# Shaping a minibinder against a DUF2325 domain

The target is a bacterial DUF2325 domain-containing protein.

Target sequence: MSVAILGGMDRLKSYYVKQGRDLGFSNVKVFSRKFPDMVKRLKSYGGIVICTKNVAHTMVEGTVRMAQVNGIPIARTHSNSVSAMKECMKKMSN

Starting minibinder: SIAEAEARVRRAYNFGRKVLNSPDSPEEQREDVREGLRELIKQYKGSSSPIVQKYLRLVKKLLA

A model of the two together, with the target as the first chain:
Amino acid sequence: MSVAILGGMDRLKSYYVKQGRDLGFSNVKVFSRKFPDMVKRLKSYGGIVICTKNVAHTMVEGTVRMAQVNGIPIARTHSNSVSAMKECMKKMSN
Amino acid sequence: SIAEAEARVRRAYNFGRKVLNSPDSPEEQREDVREGLRELIKQYKGSSSPIVQKYLRLVKKLLA
Repeated sequence: MSVAILGGMDRLKSYYVKQGRDLGFSNVKVFSRKFPDMVKRLKSYGGIVICTKNVAHTMVEGTVRMAQVNGIPIARTHSNSVSAMKECMKKMSN
Repeated sequence: SIAEAEARVRRAYNFGRKVLNSPDSPEEQREDVREGLRELIKQYKGSSSPIVQKYLRLVKKLLA
């Protein structure tokens, strides 16, 4: 029961993690920078939240397609706020 | 593993149900969910797990 967050603000990372853990996720990982094979690493997560404000369109589309093929819950948000991330993660909990 | 497959179909169904049953879900998200649920059926239709097959039946009803 792990969730990956793509994008967001680095200074809010600990707040995103706290909200996810409060919702019952055992692991919350924030990916604030692009790196090679990112989509492949995301396959191991039970859910994915993408802040589309911070993530290139091609990465968004590739991640969404990968999640669909692998049955991974995925939500997009246009906001960096902690509350927007919480609402996305809330849909994925239990 | 079988346990991992069961967890994935359960989570995908529960997420899809929440999105598709909420009147406030954006159409883009609804279509993402529908496509993901169709892929779930395709990928897991041959599973011997009764739990997986239960969730696939629920997914089919949700998409109907």

All structures and binding effects described here are computed rather than measured.

## The contact faces of helices 1 and 2

The first step is E35Y. Glu35, on the binder's second helix, rests against the target's Gln68. The variant's predicted affinity is lower than that of the baseline, the best design so far, which is still the starting sequence. No reliable binding pose emerges. An aromatic ring may suit this polar patch less well than a flexible acid does.

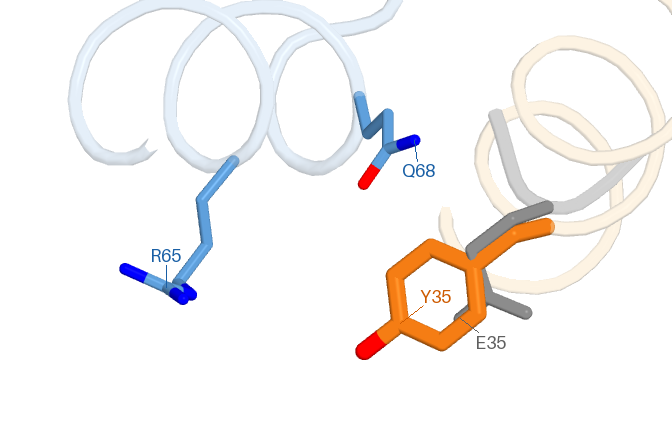
The E35Y swap near target Arg65 and Gln68, with the old side chain gray, the new one orange and target residues blue. Dashes in these pictures mark polar contacts in a single prediction; the text counts only contacts that most of the models share.

Next comes F15W. On the binder's first helix, Phe15 nestles among target Pro73, Ile74, Lys91 and Met92. Carrying F15W, the binder is predicted to bind less well than the baseline, and its position on the target becomes uncertain. Both side chains are aromatic, so the likely difficulty is fitting a larger double ring into the same space.

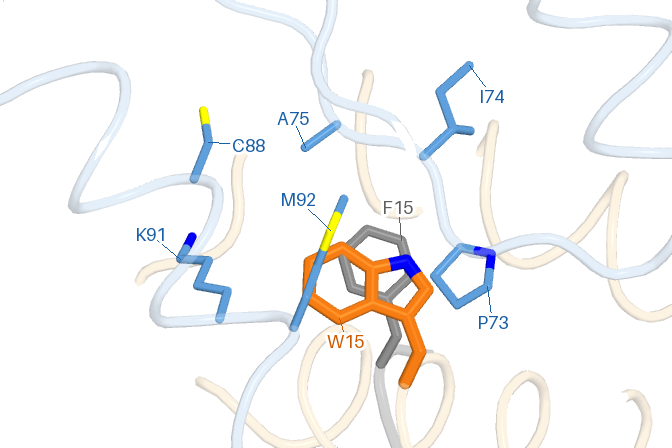
F15W with target Pro73, Ile74, Lys91 and Met92.

R8F replaces an arginine that hydrogen-bonds to the backbone of target Lys43 and Asn70 and leans on Ile72. The modelled interaction is far weaker than the baseline's, with no dependable pose. Phenylalanine has no side-chain hydrogen-bond donor, so it probably leaves those backbone groups without a partner.

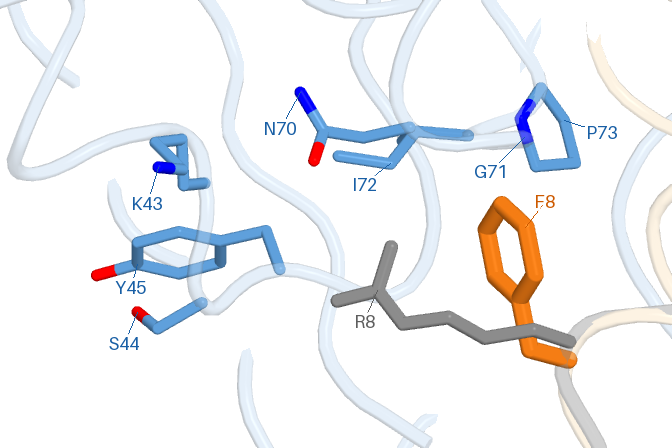
R8F, overlaid on the earlier pose, near target Lys43, Asn70 and Ile72.

The following step is R11F+A12Q+K18H+E39K. Binder Arg11 lies against target Met1, and Ala12 grazes Gly71 and Pro73. Binder Lys18 rests on target Lys91 and hydrogen-bonds to the Ser93 backbone, while Glu39 forms a salt bridge with target Arg65. The predicted effect is strongly unfavorable, and the complex cannot be placed with confidence. Turning Arg65's acidic partner into a base is a plausible cause, though the swaps cannot be separated.

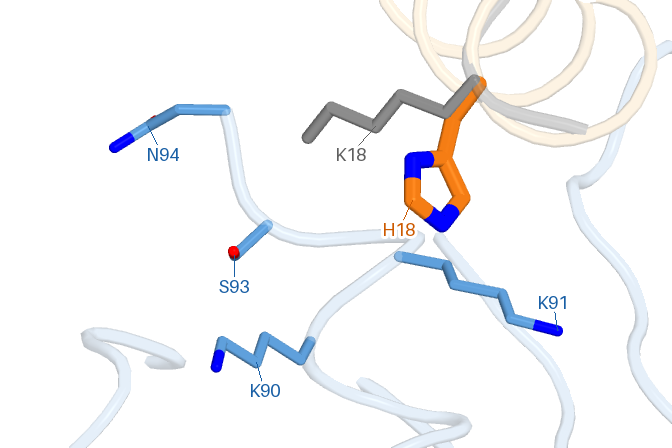
K18H, overlaid on the earlier pose, near target Lys91 and Ser93.

E35W returns to the glutamate that lies against target Gln68. This variant's computed affinity is far below the baseline's, again without a trustworthy pose. Tryptophan fares worse than tyrosine did, which suggests that bulk is costly here, in addition to any cost of losing an acid near target Arg65.

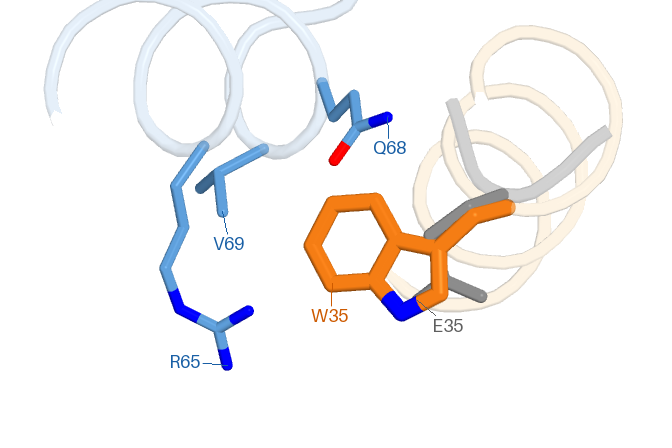
E35W with target Arg65, Gln68 and Val69.

R8W+R11K+A12L+E39M alters binder Arg8, bonded to the target backbone at Lys43 and Asn70, along with Arg11 on Met1, Ala12 beside Gly71 and Pro73, and Glu39, paired with Arg65. Binding is predicted to be severely impaired, and no clear pose is found. A ring at position 8 echoes R8F, and methionine cannot form a salt bridge, but either explanation is tentative. The starting design remains the baseline.

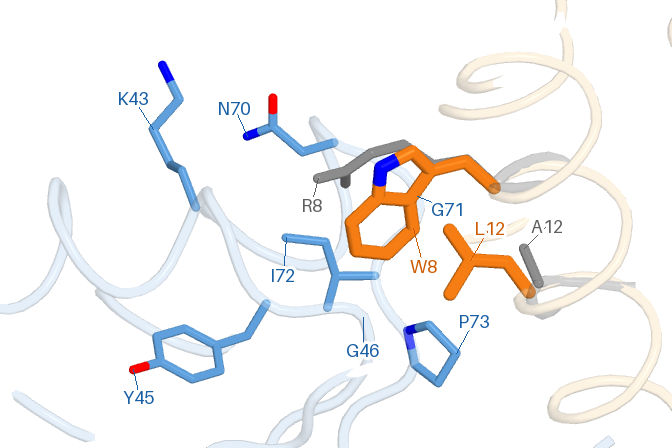
R8W and A12L, overlaid on the earlier pose, near target Lys43, Asn70, Gly71 and Pro73.

## The target helix around Val69 and its surroundings

Q43R changes a glutamine on the binder's second helix that only brushes target Val69 and Asn70. The modelled interaction is much stronger than the baseline's. Arg43 hydrogen-bonds to the Val69 backbone and to Asn70. Its greater reach probably lets it cap the end of this target helix, where free backbone carbonyls welcome a positively charged donor. Q43R joins the baseline.

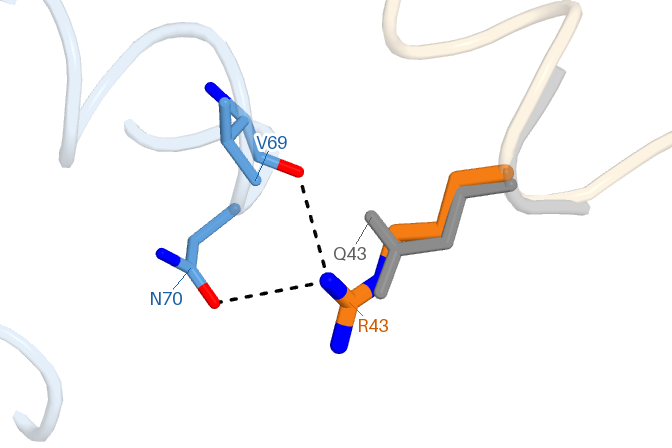
Q43R with target Val69 and Asn70.

The next step is F15N+E28K+D32S+E35L. Binder Phe15 occupies the patch around target Pro73 and Met92. Binder Glu28 and Asp32 both pair with target Arg76, and the Asp32 backbone hydrogen-bonds to Gln68. In the current baseline, Glu35 touches target Gln68 and also bridges to Arg65. The prediction is highly unfavorable, with no settled pose. Stripping out hydrophobic packing and charge pairing together likely explains this, although each swap's share is unknown.

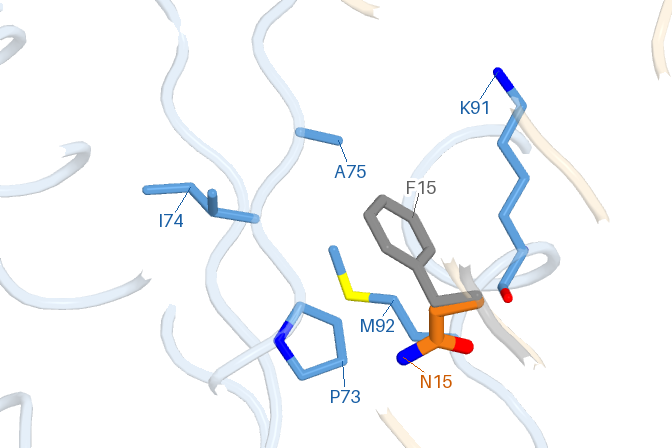
F15N, overlaid on the earlier pose, near target Pro73, Ile74, Lys91 and Met92.

In R11Y+G36A+L40V+R43E, the outgoing binder residues are Arg11, against target Met1; Gly36 and Leu40, which skim Gln68 and Gly71 respectively; and Arg43, bonded to Val69 and Asn70. Predicted affinity falls far below the baseline's, and the pose is unresolved. Glutamate cannot donate the hydrogen bonds that Arg43 supplied, making it a reasonable suspect, though the other swaps may contribute.

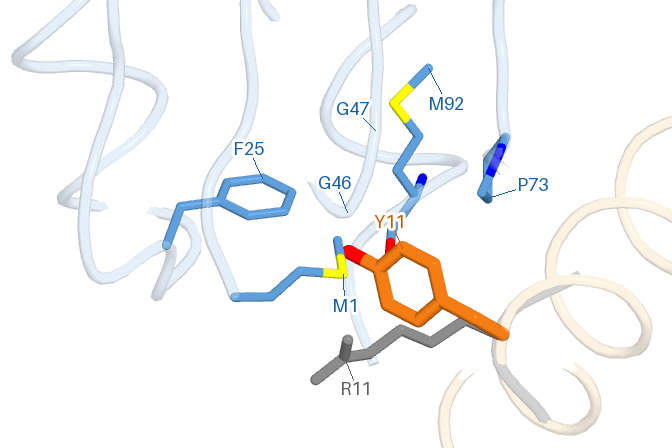
R11Y, overlaid on the earlier pose, near target Met1, Pro73 and Met92.

## Around the target loop from Gly71 to Pro73

A12M replaces the binder alanine that hardly reaches target Gly71 and Pro73. With this swap, predicted binding improves on the baseline. Met12 settles against Gly71, Ile72 and Pro73, and its flexible, nonpolar chain appears to fill space that alanine left open. Glutamine and leucine appeared here only alongside other swaps, so their own merits are unknown. A12M is carried forward with Q43R.

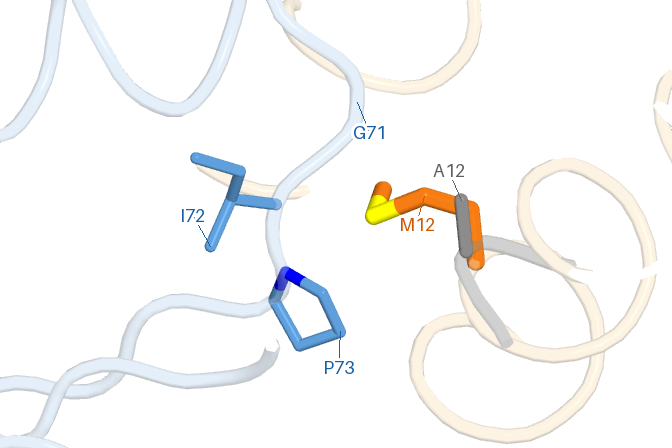
A12M with target Gly71, Ile72 and Pro73.

G36N adds a side chain where binder Gly36 makes only glancing contact with target Gln68. The computed interaction is much weaker than the baseline's. Yet Asn36 packs against Gln68 and hydrogen-bonds to the target's Ile72 backbone, while binder Met12 loses its contact with Ile72. These contacts do not readily explain so large a drop. Perhaps glycine allows a close approach of the helix that a side chain disturbs.

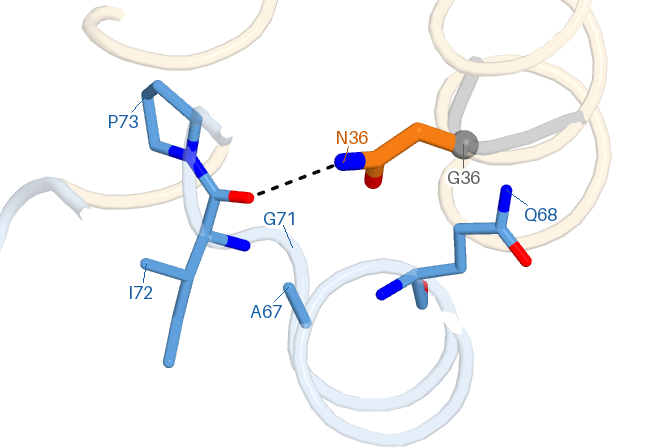
G36N with target Gln68, Gly71 and Ile72.

R8Y+K18E+E28Y+G36Y follows. Binder Arg8 now bonds to the target's Asn70 backbone and rests on Gly71. Binder Lys18 meets target Lys91 and Ser93, Glu28 pairs with Arg76, and Gly36 sits lightly by Gln68. The set is predicted to be very unfavorable and yields no credible pose. Rings at positions 8 and 36 would fit the earlier signs of trouble, but the removal of an acid facing Arg76 could matter too.

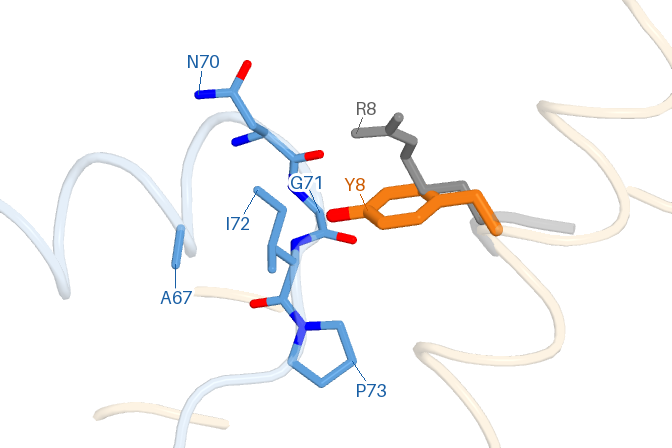
R8Y, overlaid on the earlier pose, near target Asn70, Gly71 and Ile72.

R8Q changes that same arginine, with its contacts to target Asn70 and Gly71, on its own. Predicted affinity is about the same as the baseline's. Gln8 preserves both the backbone hydrogen bond and the packing. Set beside the aromatic variants, this suggests that the site needs a slim, flexible donor more than a positive charge. The baseline keeps Arg8.

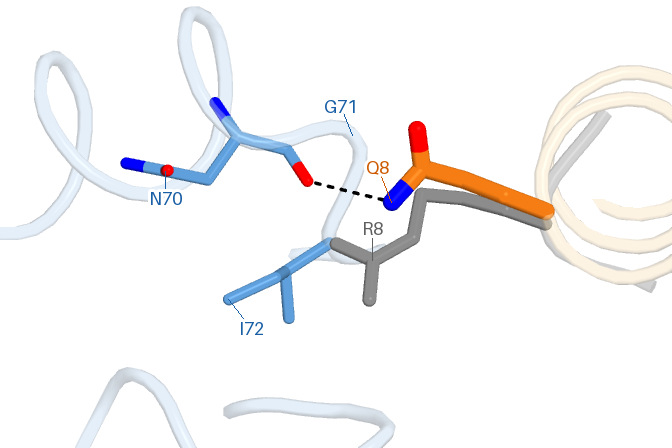
R8Q with target Asn70, Gly71 and Ile72.

## The rim and neighboring positions

S22D+E31K+Y44R+K54M changes binder residues that have no persistent contact with the target: Ser22 in a loop, Glu31 and Tyr44 on the second helix, and Lys54 on the third. The binder is predicted to bind better than the baseline. Asp22 forms a salt bridge with target Lys91, Arg44 just reaches Asn70, and Lys31 and Met54 make no lasting contact.

Other contacts shift as well. Binder Arg8 regains its bond to the target's Lys43 backbone, and Met12 leaves Ile72. Binder Glu35 trades its Arg65 salt bridge and Gln68 packing for a hydrogen bond to Gln68, while Arg43 comes close to the like-charged target Arg65. The new pairing with Lys91 is an attractive explanation for the gain, but it is not tested alone. All these swaps enter the baseline.

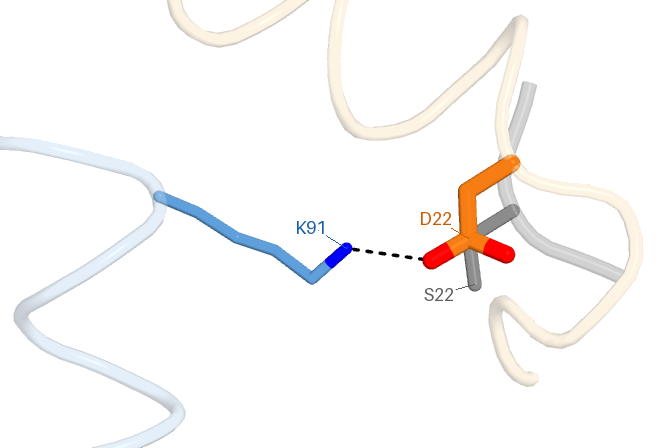
S22D with target Lys91.

R11D reverses the charge of the binder residue lying on target Met1. The modelled interaction roughly matches the baseline's, although Asp11 only grazes Met1 and Pro73. The packing of Arg11 therefore seems to contribute little, and its removal is unlikely to explain the earlier grouped losses. Arg11 stays.

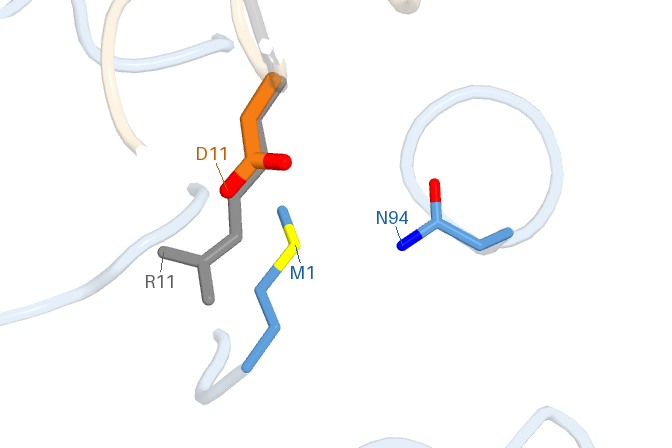
R11D with target Met1 and Asn94.

In Q29P+D32H+G36S+R44S, binder Gln29 starts out brushing target Ala75 and Lys91, and Asp32 engages Arg76 and Gln68. Binder Gly36 and Arg44 lightly touch target Gln68 and Asn70, respectively. The predicted effect is strongly unfavorable. His32 rests on target Ile74 in place of the old polar contacts, Ser36 presses on Gln68, and Pro29 and Ser44 have no steady partners.

Binder Arg43 recovers its bond to the target's Val69 backbone, but Glu28 loses its packing on Arg76, Glu35 its bond to Gln68, and Glu39 its salt bridge with Arg65. A proline within the helix, a missing acid and a filled glycine site could each unsettle this face. The baseline is retained.

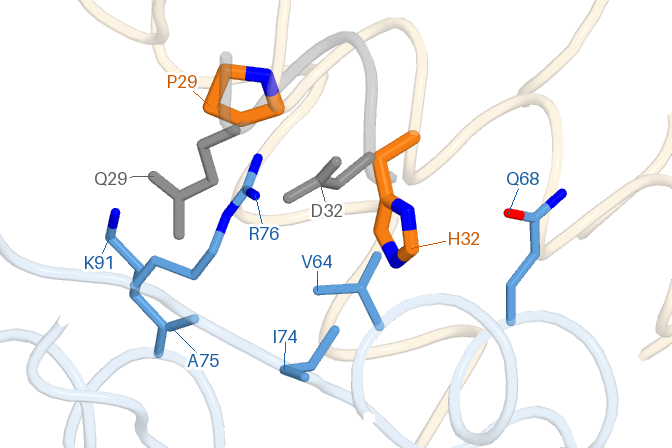
D32H and Q29P with target Gln68, Ile74, Arg76 and Lys91.

## What this target wants from a binder

The best design carries A12M+S22D+E31K+Q43R+Y44R+K54M. It has a confidently modelled interface and is predicted to bind far better than the starting design.

Final sequence: SIAEAEARVRRMYNFGRKVLNDPDSPEEQRKDVREGLRELIKRRKGSSSPIVQMYLRLVKKLLA

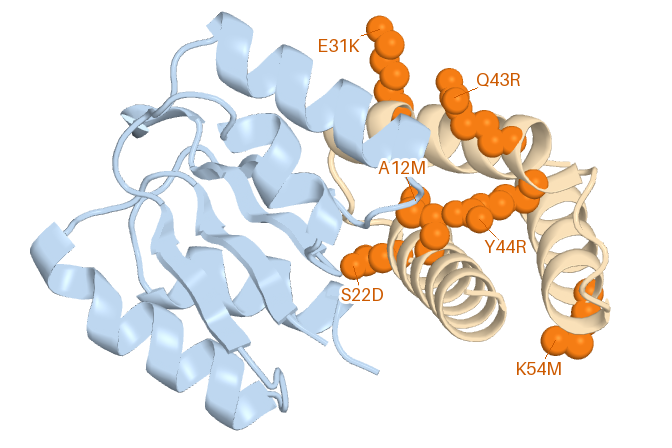
The final complex, with the target pale blue, the binder pale orange and side chains that differ from the start as orange spheres.

The predictions favor a snug nonpolar center, with binder Phe15 against target Pro73, Ile74, Lys91 and Met92, and Met12 on Pro73. Around it, they favor acids facing the target's basic residues: Glu28 and Asp32 at Arg76, Glu39 at Arg65 and Asp22 at Lys91, with Glu35 bonding to Gln68. Apart from Glu35, the support for these acids comes from contacts and grouped swaps.

Binder position 8 suits a flexible donor, arginine or glutamine, directed at the target's Asn70 backbone. Position 43 favors arginine, which gives the largest predicted single-swap gain, although in the final model it packs on target Val69 instead of keeping its initial hydrogen bonds. Position 11 tolerates either arginine or aspartate.

The predictions argue against aromatic rings at binder positions 8 and 35, against enlarging Phe15 to tryptophan and, less directly, against removing the acids that face the target's arginines. They also favor leaving Gly36 in place, since every variant with a side chain there is predicted to bind far less well, even when it adds contacts.